# Mutating a nanobody against a DUF2188 protein

Our target is a DUF2188 domain-containing protein from Gammaproteobacteria.

Here is its sequence: MKASQTYQCIVKFDGAGFWTNTIQKQRATCTWSDKVAASRLAERLFGEDNAYITRMPAQAGDHEKRVESRWELSCGNPKEVACDG

And here is our starting nanobody, numbered sequentially along the chain: EVQLVESGGGLVQPGGSLRLSCAASGFKGRLREMSWVRQAPGKGLEWVAVILGRNGITDYVDSVKGRFTISRDNAKKSLYLQMNSLRAEDTAVYYCARIDVSDEDDPDDGIDVRGQGTLVTVSS

Computed backbone of the complex, before any changes:
């Protein structure tokens, strides 16, 4: 049995919007919400019906590096093809 | 011929409540990422609330958190905004909108489709 795929996502703000890191050659943005940026990336990776995000604790140095938030992106239905990734 | 039609606006006293509705037609499949935006007199558009994902992930502009609730009914192709504890500052034309998620490399979210709006006036 394979473990469910998860990814660690970091969202930064650059003065114009929120940006995720790149995962599987994809990233996502949102003009006004870090949570939405992370959600959009999860949906691109797993499909809208399977994408979940969980806010992760801040880490030391996040403020200095302009990290707004950290998220775990996960697939909620391992039977779907997108979750086998 | 995708259309969005807002309703439920009106005149309400401070502290009052209103529920806005948005009826979508011409959409294929589920309502995906959807937003409420508003435009106060003489001001630009302000994002108010967004709902996305199967589990209904939501976010709100800080000024309405705890007072407004966005919801979605995909079977009826409808989007809602429950507005409680209304304040004079909430006076605006409210629009239901489908978001045109921009290029992955440019955080320039656009509105793909919106309705004509519904006016909410909060006044004594």
């Amino acid at each position: 049995m394979k473990a469910s795929q998860t990814y660690q996502c970091i969202v930064k703000f650059d003065g114009a919007g929120f940006w995720t890191n790149t995962i599987q050659k994809q990233r996502a943005t949102c003009t006004w919400s870090d949570k939405v940026a992370a959600s959009r990336l999860a949906e691109r990776l797993f499909g809208e019906d399977n994408a979940y995000i969980t806010r992760m604790p801040a880490q030391a140095g996040d403020h200095e590096k302009r990290v707004e938030s950290r998220w775990e992106l996960s697939c909620g239905n391992p039977k779907e093809v997108a979750c086998d990734g | 011929e995708v259309q969005l039609v807002e309703s439920g606006g009106g005149l309400v006293q401070p502290g009052g409540s209103l529920r806005l509705s948005c009826a979508a037609s011409g959409f294929k499949g589920r309502l995906r990422e959807m937003s409420w935006v508003r435009q106060a007199p003489g001001k630009g558009l302000e994002w108010v609330a967004v709902i996305l994902g199967r589990n209904g992930i939501t976010d709100y502009v800080d000024s309405v958190k705890g007072r407004f609730t966005i919801s979605r009914d995909n079977a009826k192709k409808s989007l809602y905004l429950q507005m409680n504890s209304l304040r004079a500052e909430d006076t605006a034309v409210y629009y239901c909108a489908r978001i045109d998620v921009s290029d992955e490399d440019d955080p320039d979210d656009g509105i793909d489709v919106r309705g004509q709006g519904t006016l909410v006036t909060v006044s004594s």

Every structure we discuss, and the effect of every mutation, is a computed prediction rather than a measurement.

## V50→A

We begin in the nanobody's CDR2 with V50→A, which is expected to help. Valine rests against target W32, and so does alanine. The gains appear over in CDR3, where the backbones of D106 and P107 add hydrogen bonds to target T29 and T31, respectively. Perhaps a smaller side chain lets the nanobody settle better around the bulky tryptophan. This mutant becomes our working design.

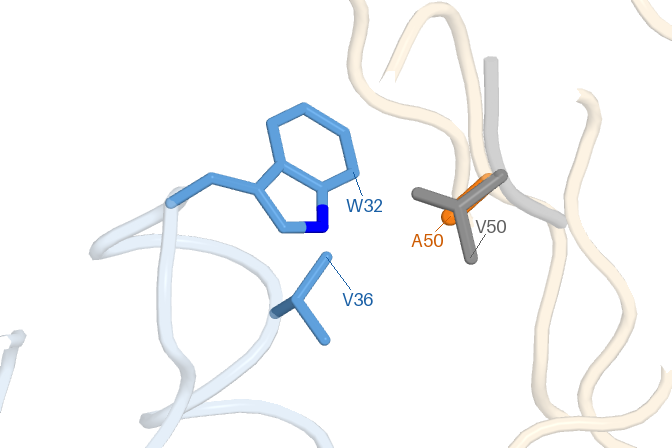
V50→A beside target W32 and V36, with the old side chain gray, the new one orange and the target's residues blue. Only one of the repeated predictions is pictured each time, with dashes for its possible hydrogen bonds; some don't hold up in repeat predictions, and the text doesn't count them.

## E104→A and D105→F

In CDR3, E104→A with D105→F is expected to make little difference. E104 only grazes target T29, while D105 forms a salt bridge with target R27. Neither replacement holds a steady contact, so these acids seem dispensable. The working design stays as it is.

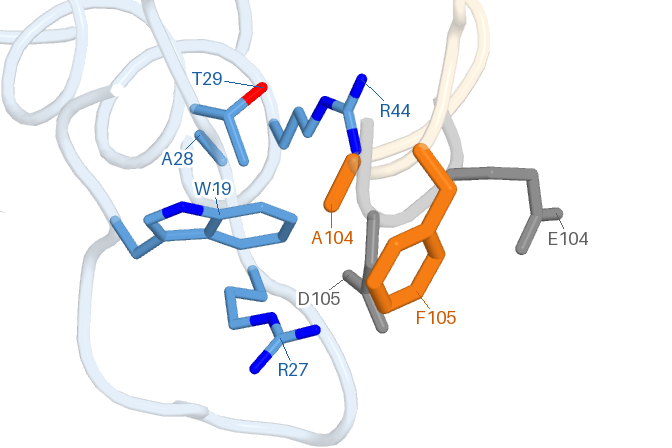
E104→A and D105→F, with target R27, T29 and R44.

## R30→K and D59→E

Now take R30→K in CDR1 and D59→E in CDR2, which are expected to hurt badly. R30 pairs with target E48 and D49, and D59 hydrogen-bonds to target S33, near the like charge of target D34. The mutant cannot be placed reliably on the target. Both charges are preserved, so side-chain length or shape probably matters. We keep neither.

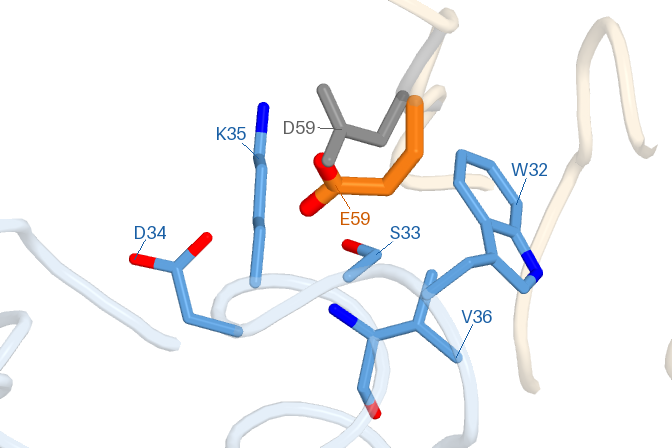
D59→E, overlaid on the earlier pose near target S33, D34 and K35.

## P107→G and D109→N

Together, the CDR3 mutations P107→G and D109→N are expected to hurt a great deal. P107 lies against target A16, G17, W19 and T29, while D109 hydrogen-bonds to target T31 and forms a salt bridge with target R40. Afterward, no convincing complex emerges. Glycine may loosen the loop, and asparagine removes a charge, but we cannot separate their effects. Both are dropped.

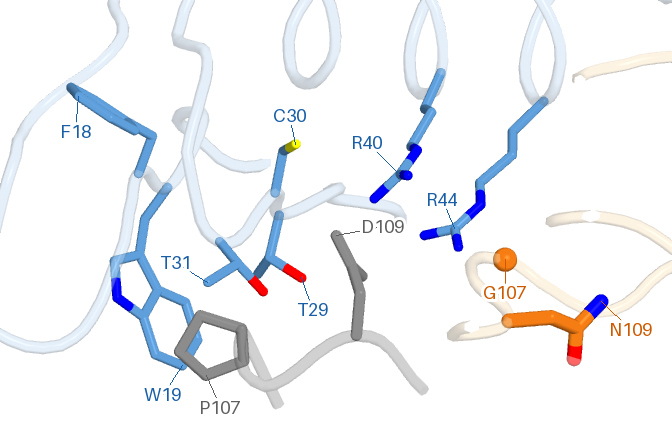
P107→G and D109→N, overlaid on the earlier pose with target W19, T31 and R40.

## T58→L

What about T58→L, in CDR2? It is expected to hurt severely, leaving no dependable binding arrangement. T58 hydrogen-bonds to target K35 through its backbone, which leucine could also do, so the contact does not explain the result. Threonine stays.

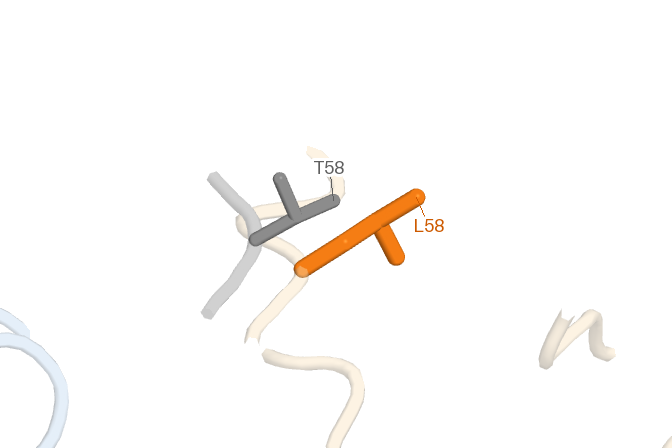
T58→L, with no target residue near enough to draw.

## P107→T

Back in CDR3, P107→T is expected to neither help nor hurt. Threonine still touches target W19 and T29, but gives up proline's contacts with target A16, G17 and T31. Binder D109 loses a backbone hydrogen bond to target T31 and gains contact with target C30. Proline thus appears replaceable, though the working design is unchanged.

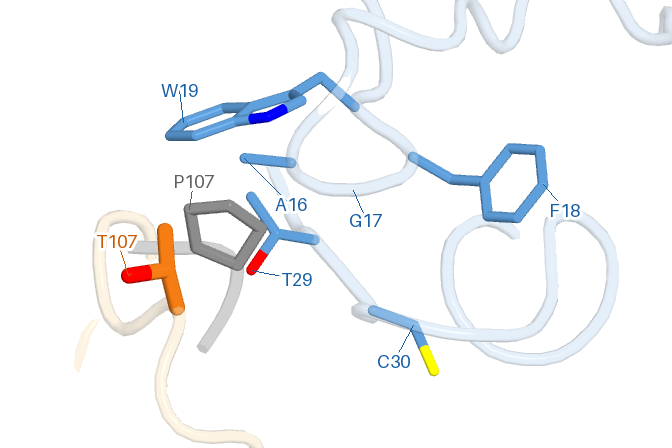
P107→T among target A16, G17, W19 and T29.

## D109→R

In the same loop, we expect D109→R to hurt greatly. Aspartate offers hydrogen bonds to target T31 and a negative charge to target R40; with arginine, the nanobody finds no clear placement. A long, positive side chain plausibly repels that target arginine and disrupts the hydrogen bonds. We keep aspartate.

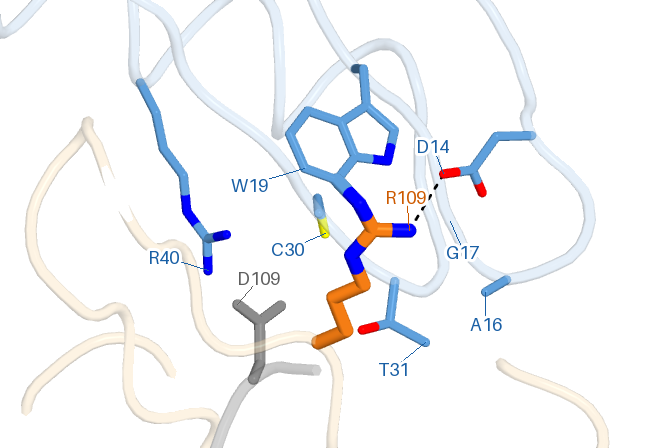
D109→R with target C30, T31 and R40.

## R54→H and S102→Q

This mutant combines R54→H in CDR2 with S102→Q in CDR3, and is expected to hurt. Histidine still touches target D49 but loses arginine's salt bridge to it, and glutamine gives up serine's glancing contact with target R44. Since histidine is mostly neutral, the missing charge pair is the likelier cause, though it is not tested alone. We set both aside.

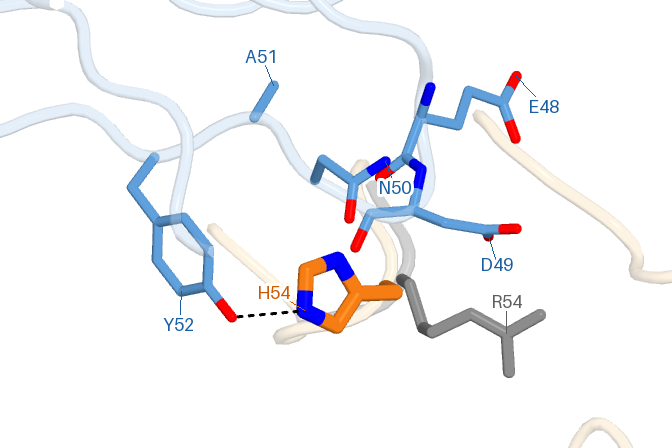
R54→H near target E48, D49 and Y52.

## A50→V and D105→G

Pairing A50→V in CDR2 with D105→G in CDR3 is expected to hurt. Valine still meets target W32, but the CDR3 hydrogen bonds that arrived with alanine disappear, as does binder L52's contact with target V36. Glycine also forfeits the salt bridge to target R27. Losing that bridge was tolerated earlier, so suspicion falls on valine, although glycine's flexibility could contribute. Neither is retained.

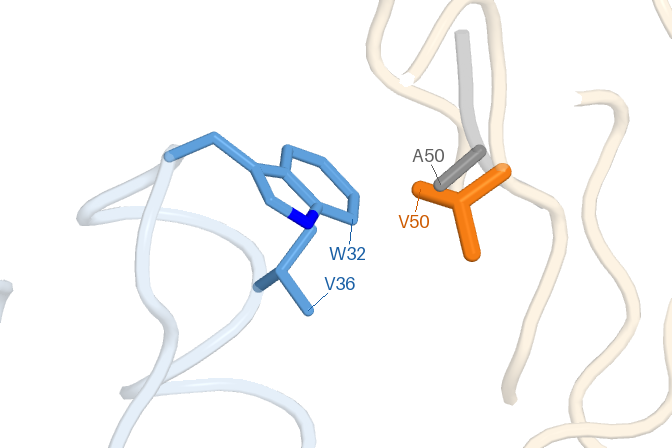
A50→V beside target W32 and V36.

## R30→K and D105→Y

Next come R30→K in CDR1 and D105→Y in CDR3, a combination expected to hurt. Lysine keeps the salt bridge to target D49 but misses target E48. Tyrosine loses the bridge to target R27, and binder P107 comes away from target G17 and W19. We keep neither. Still, a complex is predicted with lysine here, hinting that D59→E contributed to the earlier, larger drop.

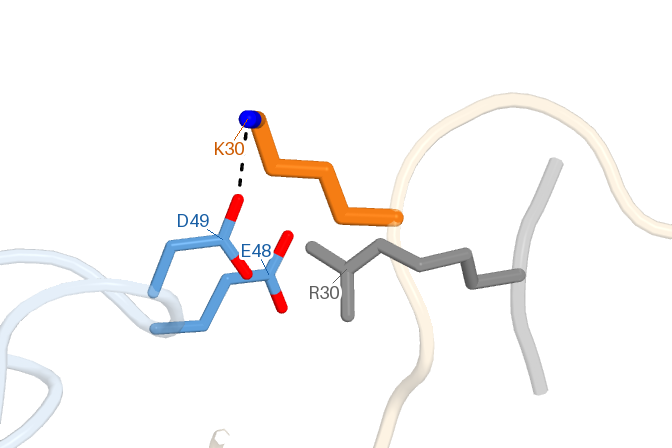
R30→K with target E48 and D49.

## N55→Q and P107→Y

With N55→Q in CDR2 and P107→Y in CDR3, the change is expected to help. Glutamine preserves the contact with target Y52 and, being longer, reaches the backbone of target I53 with a hydrogen bond. Tyrosine leaves target W19, still covers target A16, G17 and T29, and hydrogen-bonds to target D14.

Elsewhere, framework W47 gains a hydrogen bond to target T31, while CDR3 loses some backbone hydrogen bonds and its bridge to target R27. Either mutation could drive the gain, and both enter the working design.

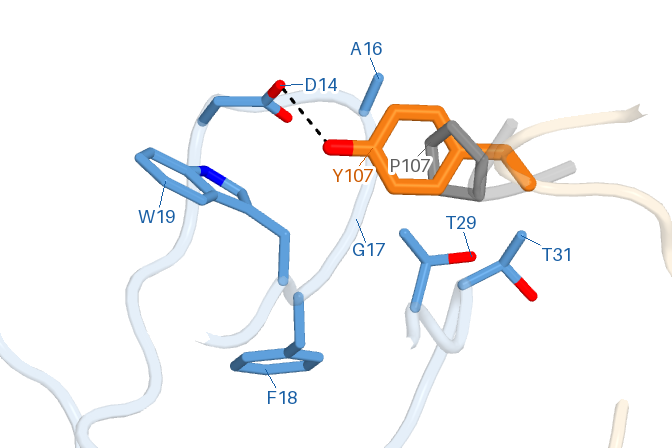
P107→Y among target D14, A16, G17 and T29.

## R32→V and Y107→W

R32→V in CDR1, alongside Y107→W in CDR3, is expected to hurt sharply. No trustworthy placement remains. Valine cannot replace arginine's salt bridge to target E48, and tryptophan is bulkier than tyrosine and has no hydroxyl to offer target D14. Either could be responsible, and we discard both.

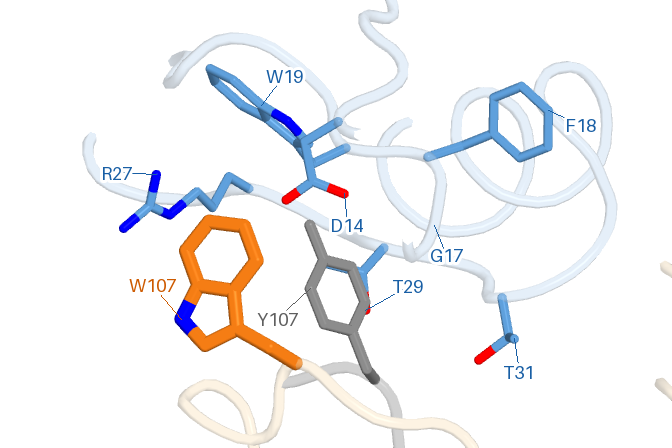
Y107→W near target D14, G17, W19 and T29.

## Q55→V and V101→Y

Consider Q55→V in CDR2 with V101→Y in CDR3: we expect essentially no change. Valine at 55 loses touch with target Y52 and I53. Tyrosine at 101 stays against target R40, adds target A28 and hydrogen-bonds to the backbone of target T29. Gains and losses may cancel, and the working design stands.

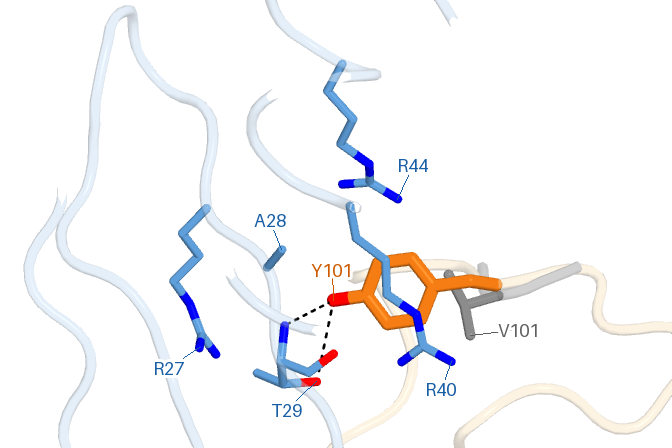
V101→Y with target A28, T29 and R40.

## E33→N and Q55→W

Making E33→N in CDR1 and Q55→W in CDR2 is expected to hurt considerably, with no credible complex predicted. Neutral asparagine cannot maintain the salt bridge to target R40, and tryptophan may fit poorly where glutamine meets target Y52 and I53. We cannot apportion the blame, and neither goes forward.

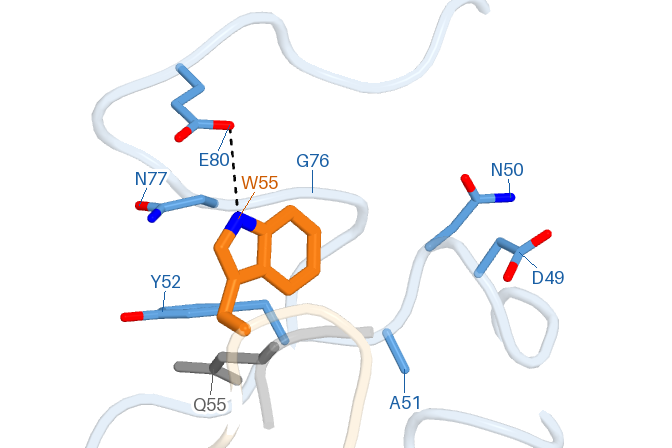
Q55→W near target D49, N50 and Y52.

## I57→V and V101→T

Now I57→V in CDR2 comes with V101→T in CDR3, and the pair is expected to help. The smaller valine retains target K35 and I53 and also touches target S39. At 101, threonine trades contact with target R40 for backbone and side-chain hydrogen bonds to target R44. Closer fit, the added hydroxyl or both may outweigh losing binder W47's hydrogen bond to target T31. Both join the working design.

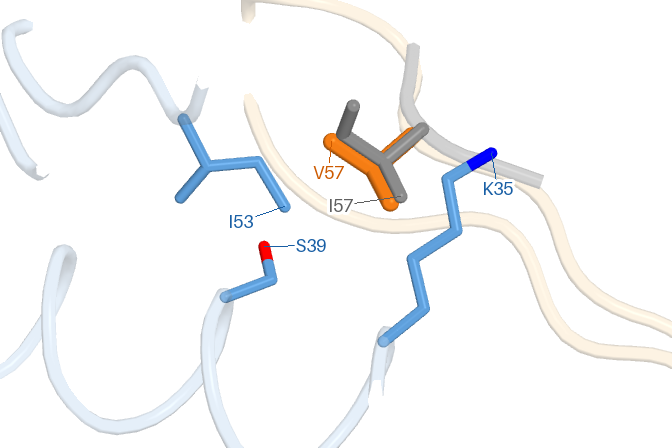
I57→V among target K35, S39 and I53.

## G53→F and D59→G

Within CDR2, G53→F plus D59→G is expected to hurt heavily. The G53 backbone hydrogen-bonds to target E43, while D59 lies along target W32, S33 and K35. The mutant's position on the target becomes uncertain. Phenylalanine may crowd a close approach, and glycine removes the side chain that hydrogen-bonds to target S33. We take neither.

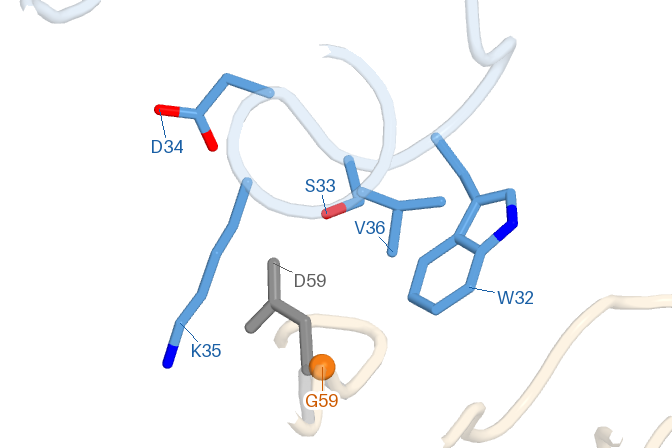
D59→G, overlaid on the earlier pose beside target W32, S33 and K35.

## V50→A, N55→Q, I57→V, V101→T and P107→Y together

Our best design carries these five mutations. Relative to the start, they are expected to help greatly, although confidence in the modelled interface is only moderate.

Here is its sequence: EVQLVESGGGLVQPGGSLRLSCAASGFKGRLREMSWVRQAPGKGLEWVAAILGRQGVTDYVDSVKGRFTISRDNAKKSLYLQMNSLRAEDTAVYYCARIDTSDEDDYDDGIDVRGQGTLVTVSS

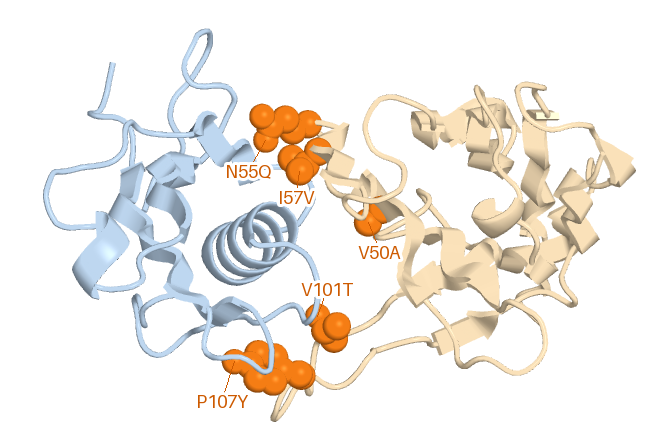
The whole final complex, with the target pale blue, the nanobody pale orange and side chains that differ from the start as orange spheres.

So what does this target want? The predictions favor a closely fitting CDR2: small alanine at 50, joining framework W47 against target W32, and hydrophobic L52 and V57 along the helix bearing target S39. They also favor hydrogen-bonding side chains, with binder Q55 reaching target I53, T101 reaching target R44, and aromatic Y107 reaching target D14. Of the retained mutations, only V50→A is tested alone.

Around these, the predictions favor complementary charges: binder arginines at 30, 32 and 54 facing target E48 and D49, and binder E33 facing target R40. Aspartate is also preferred to arginine at binder position 109, although that comparison predates Y107, and D109 is not among the final contacts.

They argue against leucine at binder position 58 and, on the evidence of paired mutations, against adding bulk at G53, altering D59 or removing the CDR1 charges. Even swaps that preserve charge can be predicted to hurt here.